A nanobody against the bacterial ribosomal protein bS20: sequential substitutions at a helical site

The target site contained the only tyrosine in the protein, which has no phenylalanine or tryptophan at all. Around this one large aromatic side chain, the helical surface offered methionines, small polar residues and several positive charges. The target was bS20, a bacterial protein of the small ribosomal subunit, and the binder was a nanobody, a single antibody domain that binds mainly through three loops (CDR1 to CDR3). Nothing here was measured: structures and changes in affinity alike were a model's predictions. Residues are numbered sequentially along each chain, not by an antibody scheme.

Target sequence: MANTKQAKKRVRQAEKHRQHNASMRSMLRTYIKKVAAAITTGDQQVALSALREATPVIDSMVNKKIIHRNKAARHKSRLTAHIKKMGEQSSAAASK

Starting nanobody sequence: QVQLQESGGGLVQPGGSLRLSCTASESISSFHVIGWYRQISGKERELVARIFSSVGLIDYSDSVKGRFTITRDNTKNTVYLQMNSLKRGDTAVYYCNAILLRGGELSVIWGQGTQVTVSS

Predicted structure:
Amino acid sequence: MANTKQAKKRVRQAEKHRQHNASMRSMLRTYIKKVAAAITTGDQQVALSALREATPVIDSMVNKKIIHRNKAARHKSRLTAHIKKMGEQSSAAASK
Amino acid sequence: QVQLQESGGGLVQPGGSLRLSCTASESISSFHVIGWYRQISGKERELVARIFSSVGLIDYSDSVKGRFTITRDNTKNTVYLQMNSLKRGDTAVYYCNAILLRGGELSVIWGQGTQVTVSS
């Protein structure tokens, strides 16, 4: 069990980094869940506002290398498409 | 250098109540998120409750919904966790957590933790 001081330091730093990342990932999941909930209610403006709030969080997590930019782009693209579809469905329902 | 200081932990009987406090070294109205995690012995830290700065969105874990309430007092830079109907399974170290977004950079701050023990 040589080198105990350096090994303890590495374990503490790894655990701190993991806890920080878990906190940020949990926050991101909540932002995405908020957008999904707003989509379910059918209020396009609430859903757009929720996505607008989530975007800088997503971008910052890419900058910190917590999520890959392709995953971030997929999140934003998928949610944007769902919100745009809300507008099309609302217009179709009103025209009946 | 934002710092978070927890208080209010202790020993309580099942069915009892406690109120935790987390005081920040600067205005909590500027925090993106502030709330509580807990670490049950032998497990990873898990979300308990948190407040998002915008629109008053509050996020609770399913295990505490209806029993715990998170509130904030911006004038005291303090976030509270009211814990009612406590169960033995709520025994954990409770940590205050904040996330700040400044200049496009996320910063994560943790408190030192406060022990809550639910035991008869």

The tyrosine was Tyr31. In the modelled starting complex, CDR1 and CDR2 of the nanobody lay near target residues Met27, Tyr31 and Lys34, while CDR3 covered Met24, Met27 and Ser60. Each variant below was compared with the template, meaning the best design up to that point.

1. The first variant carried p.Val108Ser, in CDR3, and was expected to reduce affinity; the template stayed unchanged. Val108 had packed against target residues His20 and Met24. The pose of Ser108 was too uncertain for its contacts to be read, but a short, polar side chain probably made a poorer partner for Met24 than valine did.

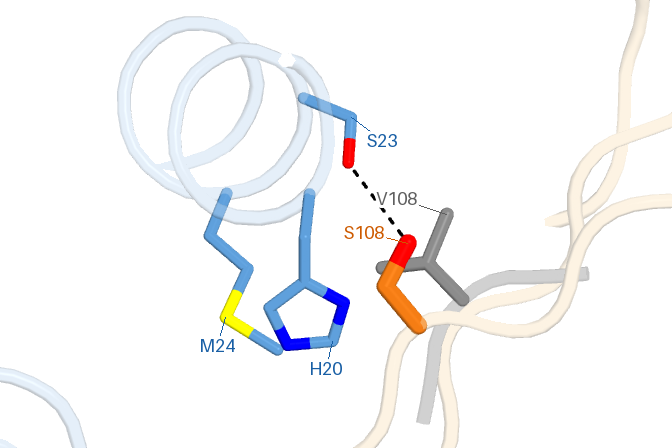
Close-up of p.Val108Ser, with the old side chain in gray, the new one in orange and target residues His20, Ser23 and Met24 in blue. The close-ups each come from a single predicted structure, whose polar contacts are dashed; the text counts only contacts that most of the models share.

2. Also in CDR3, p.Leu106Gln was expected to reduce affinity, and it was not carried forward. Leu106 had rested against target residues Met24, Met27 and Ser60, while its backbone hydrogen-bonded to Ser60 and Lys64. No reliable pose emerged for Gln106. Placing a polar amide beside two methionines was the likely cost.

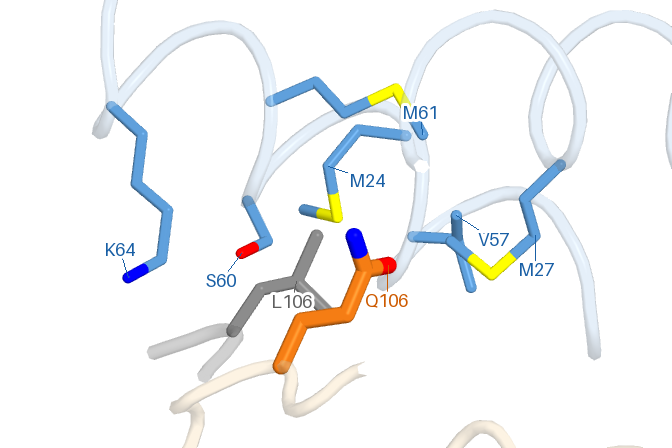
Close-up of p.Leu106Gln, with target residues Met24, Met27, Val57, Ser60, Met61 and Lys64.

3. In CDR2, the substitution p.Phe52Val was predicted to weaken binding, so the template was kept. The Phe52 ring had packed against target residues Met27, Thr30 and Tyr31. Valine is smaller and not aromatic, but its position could not be modelled with confidence, and which difference mattered stayed open.

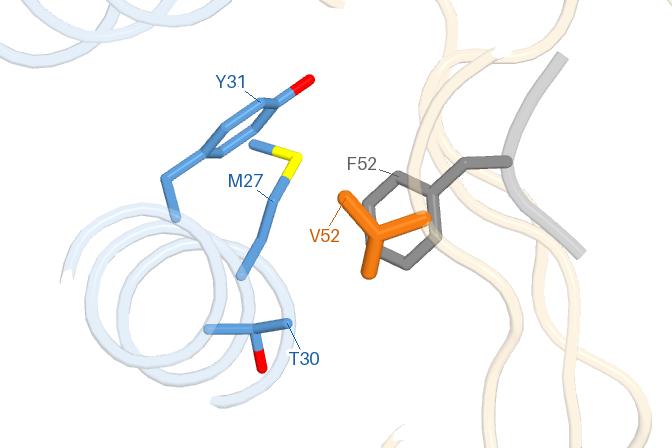
Close-up of p.Phe52Val, with target residues Met27, Thr30 and Tyr31.

4. At the same position, p.Phe52Leu was likewise expected to reduce affinity, and the template again stood. Leucine is larger than valine and still hydrophobic, yet it did not preserve the predicted affinity of the phenylalanine that had touched Met27, Thr30 and Tyr31. Its own contacts were unresolved, so they offered no explanation.

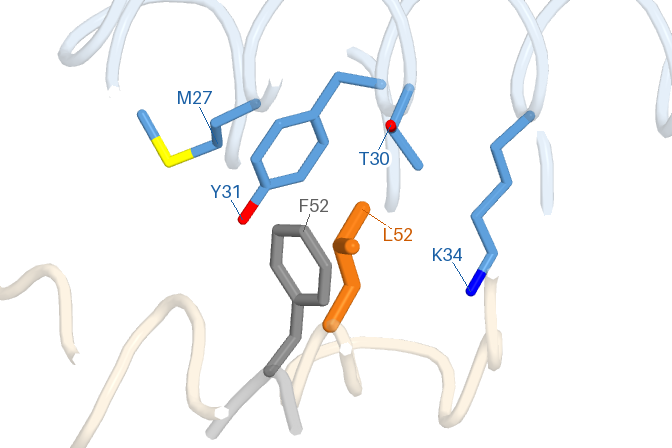
Close-up of p.Phe52Leu, with target residues Met27, Thr30, Tyr31 and Lys34.

5. The next variant combined p.Phe52Tyr in CDR2 with p.Val108Ile in CDR3. Together they were expected to reduce affinity, and neither was retained. Tyrosine kept the aromatic ring near Met27, Thr30 and Tyr31 but added a hydroxyl; isoleucine slightly enlarged the side chain facing His20 and Met24. Neither new residue had a dependable pose, and the loss could not be assigned to one of them.

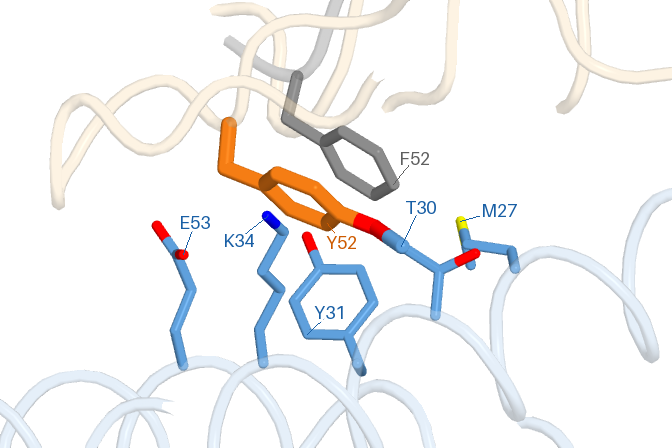
Close-up of p.Phe52Tyr from the double variant, with target residues Met27, Thr30, Tyr31, Lys34 and Glu53.

6. The CDR1 substitution p.Val33Ile was expected to reduce affinity, leaving the template as it was. Val33 had packed against Met27 of the target. Isoleucine is equally hydrophobic but slightly larger, so limited space was a possible reason, though the uncertain pose could not confirm it.

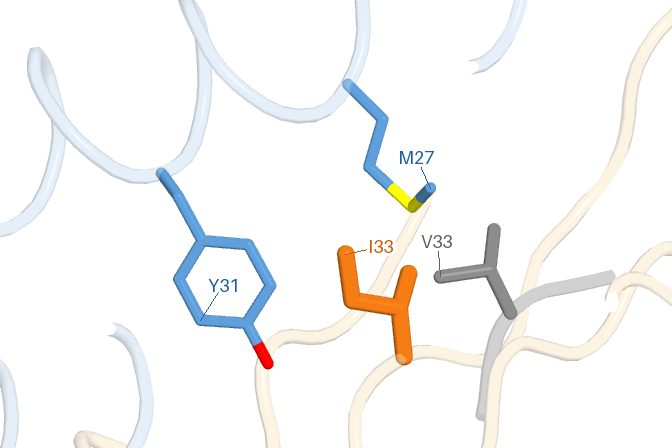
Close-up of p.Val33Ile, with target residues Met27 and Tyr31.

7. In CDR2, p.Val55Ile was expected to enhance affinity, and this variant became the new template. Val55 had packed only against Lys34 of the target. Ile55 reached Tyr31 and Glu53 as well, and its backbone hydrogen-bonded to Lys34. The neighbouring Ser54 gained a hydrogen bond to Tyr31, while Leu57 gave up its packing on Lys34. The larger hydrophobic side chain probably helped by covering more of the surface.

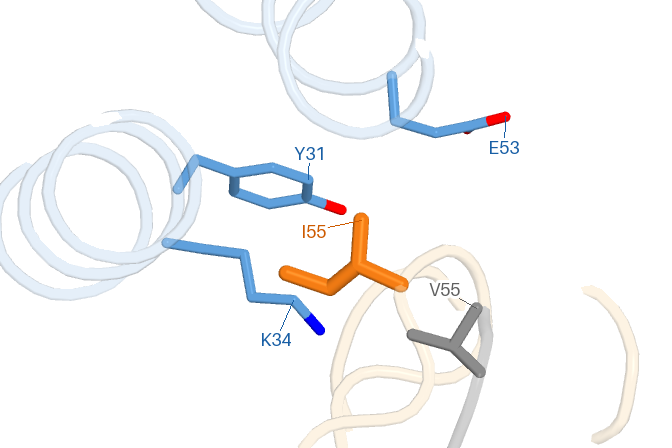
Close-up of p.Val55Ile, with the earlier binder laid onto the new pose and target residues Tyr31, Lys34 and Glu53.

8. The substitution p.Val108Ser recurred, now alongside Ile55, and was expected to reduce affinity sharply; the template did not change. Val108 still faced His20 and Met24, and Ser108 again lacked a trustworthy pose. The repeated loss was consistent with a need for a hydrophobic side chain beside Met24.

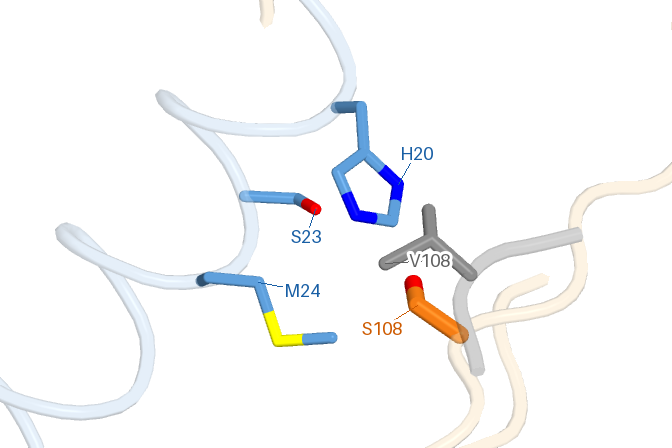
Close-up of p.Val108Ser in the Ile55 template, with target residues His20, Ser23 and Met24.

9. A large reduction in affinity was also expected from p.Ile99Ser in CDR3, which was set aside. Ile99 had packed against target residues Ser23, Met24 and Met27. The contacts of Ser99 could not be read with confidence, but serine has far less hydrophobic surface to offer the two methionines, which may account for the loss.

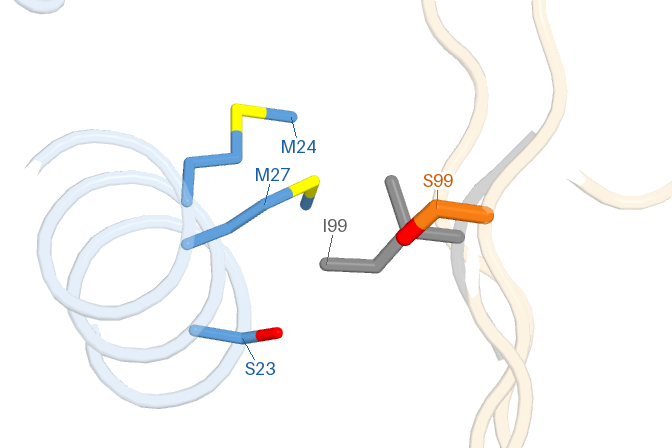
Close-up of p.Ile99Ser, with target residues Ser23, Met24 and Met27.

10. Two substitutions came together next, p.Arg50Lys in CDR2 and p.Leu101Phe in CDR3; the pair was expected to reduce affinity and was not adopted. Arg50 had hydrogen-bonded to Thr30 and to both the side chain and backbone of Ser26, while Leu101 had packed against Pro56. Lysine keeps the positive charge but has fewer hydrogen-bonding groups. Neither replacement was placed reliably, so the share of each was unknown.

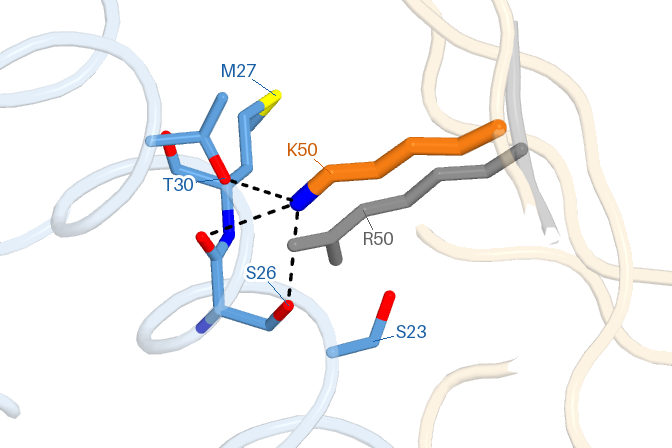
Close-up of p.Arg50Lys from the double variant, with target residues Ser23, Ser26, Met27 and Thr30.

11. With p.Arg50Val alone, affinity was expected to fall sharply, and Arg50 was retained. The arginine's hydrogen bonds to Ser26 and Thr30 could not be replaced by valine, whose side chain has neither charge nor hydrogen-bonding groups. That was the probable reason, although Val50 had no reliable pose.

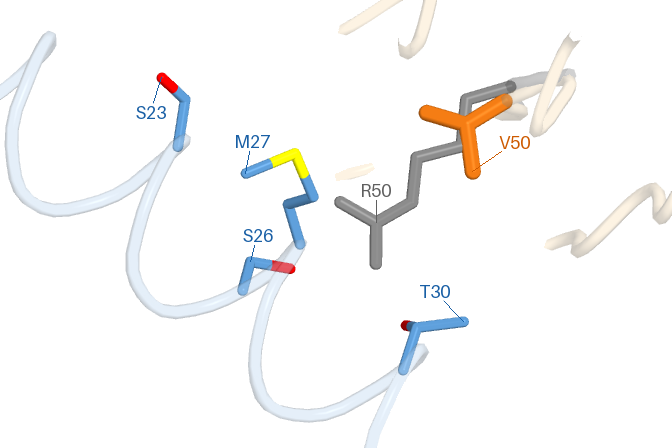
Close-up of p.Arg50Val, with the variant laid onto the earlier pose and target residues Ser23, Ser26, Met27 and Thr30.

12. The CDR2 substitution p.Ser54Gln was expected to leave affinity about unchanged, and the template was kept. Ser54 had hydrogen-bonded to Tyr31 of the target. Gln54 made only slight contact with Tyr31 and Glu53, and Ile99 lost its packing on Met24. The contacts suggested a loss that the overall prediction did not show.

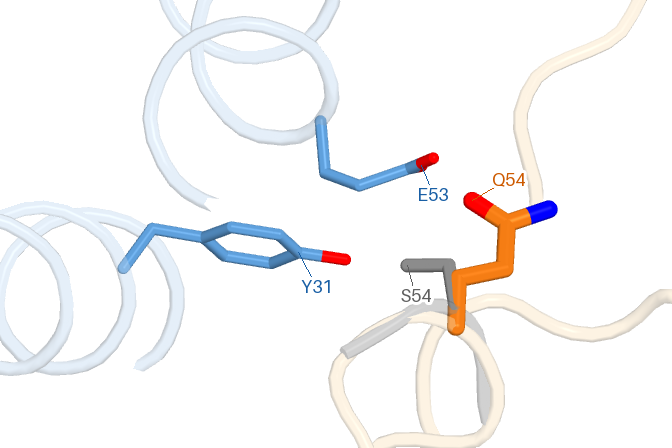
Close-up of p.Ser54Gln, with target residues Tyr31 and Glu53.

13. Returning to position 55, p.Ile55Tyr was expected to reduce affinity, and Ile55 remained in the template. Tyr55 packed against Lys34 alone, losing Ile55's contacts with Tyr31 and Glu53 and its backbone hydrogen bond to Lys34. Ser54 exchanged its hydrogen bond to Tyr31 for one to Glu53, and binder Asn97 gained one to Ser23. These gains apparently did not offset the lost contacts.

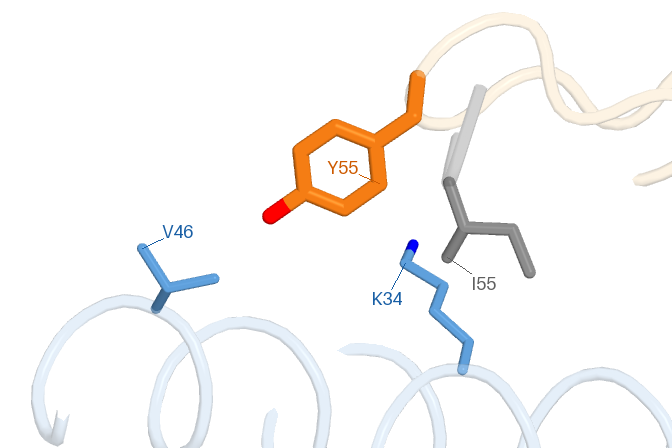
Close-up of p.Ile55Tyr, with the earlier binder laid onto the new pose and target residues Lys34 and Val46.

14. The variant p.Ser54Trp was expected to reduce affinity sharply, so serine stayed. Ser54 had hydrogen-bonded to Tyr31. Tryptophan is far bulkier and may not have fitted there, but its pose was too uncertain to show a clash.

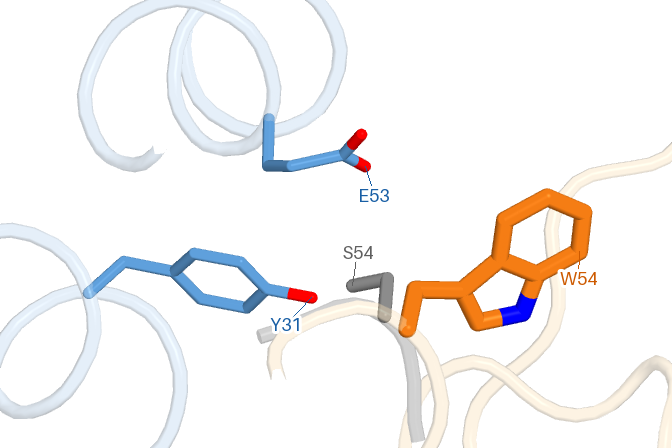
Close-up of p.Ser54Trp, with the variant laid onto the earlier pose and target residues Tyr31 and Glu53.

15. A further pair joined p.His32Gln in CDR1 with p.Leu57Met in CDR2; the double variant was expected to enhance affinity and became the template. His32 had made marginal contact with Tyr31 and Val57, and Gln32 did little more, adding a light touch on Met27. Leu57 had only grazed Thr30, whereas Met57 packed against Thr30 and Lys34. Ser54 moved its hydrogen bond from Tyr31 to Glu53. The clearest new packing came from Met57, but the two effects were never separated.

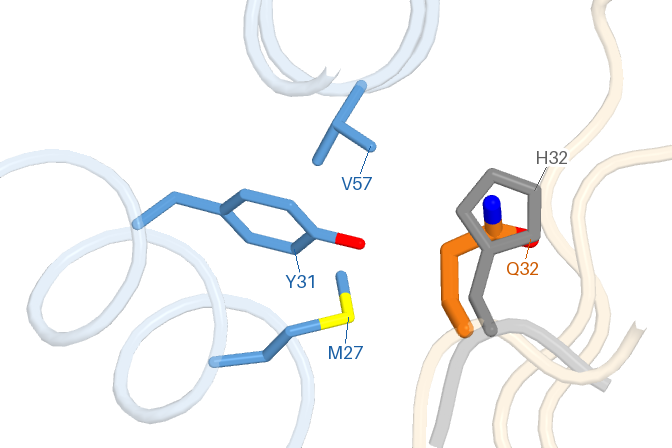
Close-up of p.His32Gln from the double variant, with target residues Met27, Tyr31 and Val57.

16. In CDR3, p.Asn97Phe was expected to reduce affinity sharply, and the template was left intact. Asn97 had made only marginal contact with Ser23 of the target. A bulky aromatic ring may have been hard to accommodate there, but no dependable pose supported a firmer explanation.

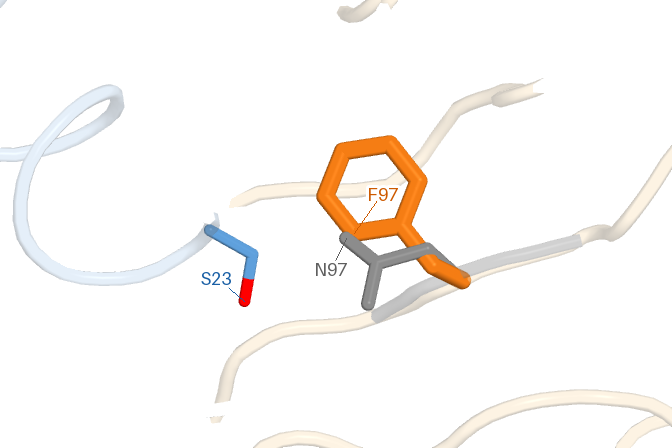
Close-up of p.Asn97Phe, with the variant laid onto the earlier pose and target residue Ser23.

17. The CDR2 substitution p.Phe52Ala was expected to enhance affinity greatly, and it entered the template. Phe52 had packed against Met27, Thr30 and Tyr31; Ala52 only brushed Thr30 and Tyr31. Elsewhere, the backbone of Gln32 hydrogen-bonded to Tyr31, Tyr37 hydrogen-bonded to Ser26, and Arg50 packed against Met27, while Ser54 lost its hydrogen bond to Glu53. The smaller side chain may have let its neighbours settle closer. Size alone did not explain position 52, however, since valine and leucine had been unfavourable in the earlier template.

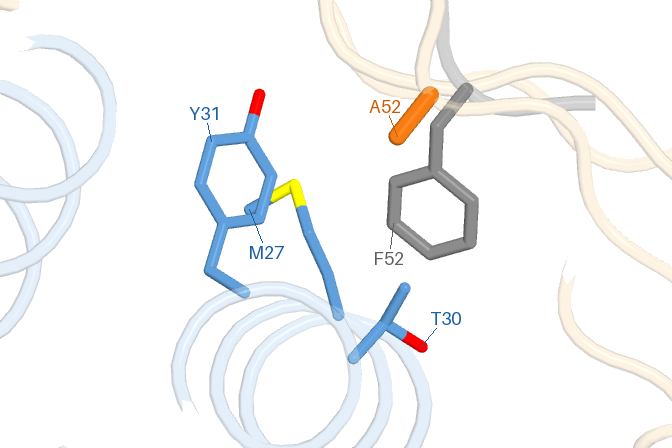
Close-up of p.Phe52Ala, with target residues Met27, Thr30 and Tyr31.

The overall best design was therefore the variant with Gln32, Ala52, Ile55 and Met57, predicted to bind far better than the starting nanobody.

Final nanobody sequence: QVQLQESGGGLVQPGGSLRLSCTASESISSFQVIGWYRQISGKERELVARIASSIGMIDYSDSVKGRFTITRDNTKNTVYLQMNSLKRGDTAVYYCNAILLRGGELSVIWGQGTQVTVSS

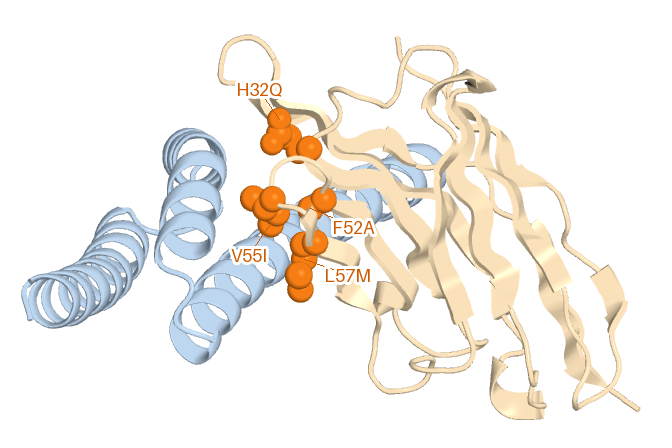
The whole final complex, with the target in pale blue, the binder in pale orange and the side chains that differ from the start as orange spheres.

For this target, the predictions favoured a hydrophobic CDR3 surface over Met24 and Met27. Binder positions 99, 106 and 108 filled that role with isoleucine, leucine and valine, and each polar replacement was unfavourable. Position 50 favoured arginine, which hydrogen-bonded to Ser26 and Thr30; valine was strongly disfavoured, while lysine was seen only in a losing pair. Position 55 favoured isoleucine, which packed along Tyr31, Lys34 and Glu53, over both valine and tyrosine. Methionine at position 57 and glutamine at position 32 were supported only as a pair.

Position 52 favoured alanine in the later template, but whether it would have helped in the original one was not examined. Position 54 tolerated glutamine but not tryptophan, and position 97 did not accept phenylalanine. Opposite charges also met in the final model: Glu44 paired with Arg18 and Asp59 with Lys33. These pairs were never varied, so their value remained an inference, but they suggested placing acidic side chains near the target's positive charges. Binder Lys65, close to Lys33, was a like-charge contact better avoided in principle. Overall, the predictions favoured hydrophobic side chains over the methionines, arginine beside Ser26 and Thr30, and caution with bulky aromatics in CDR2 and at position 97.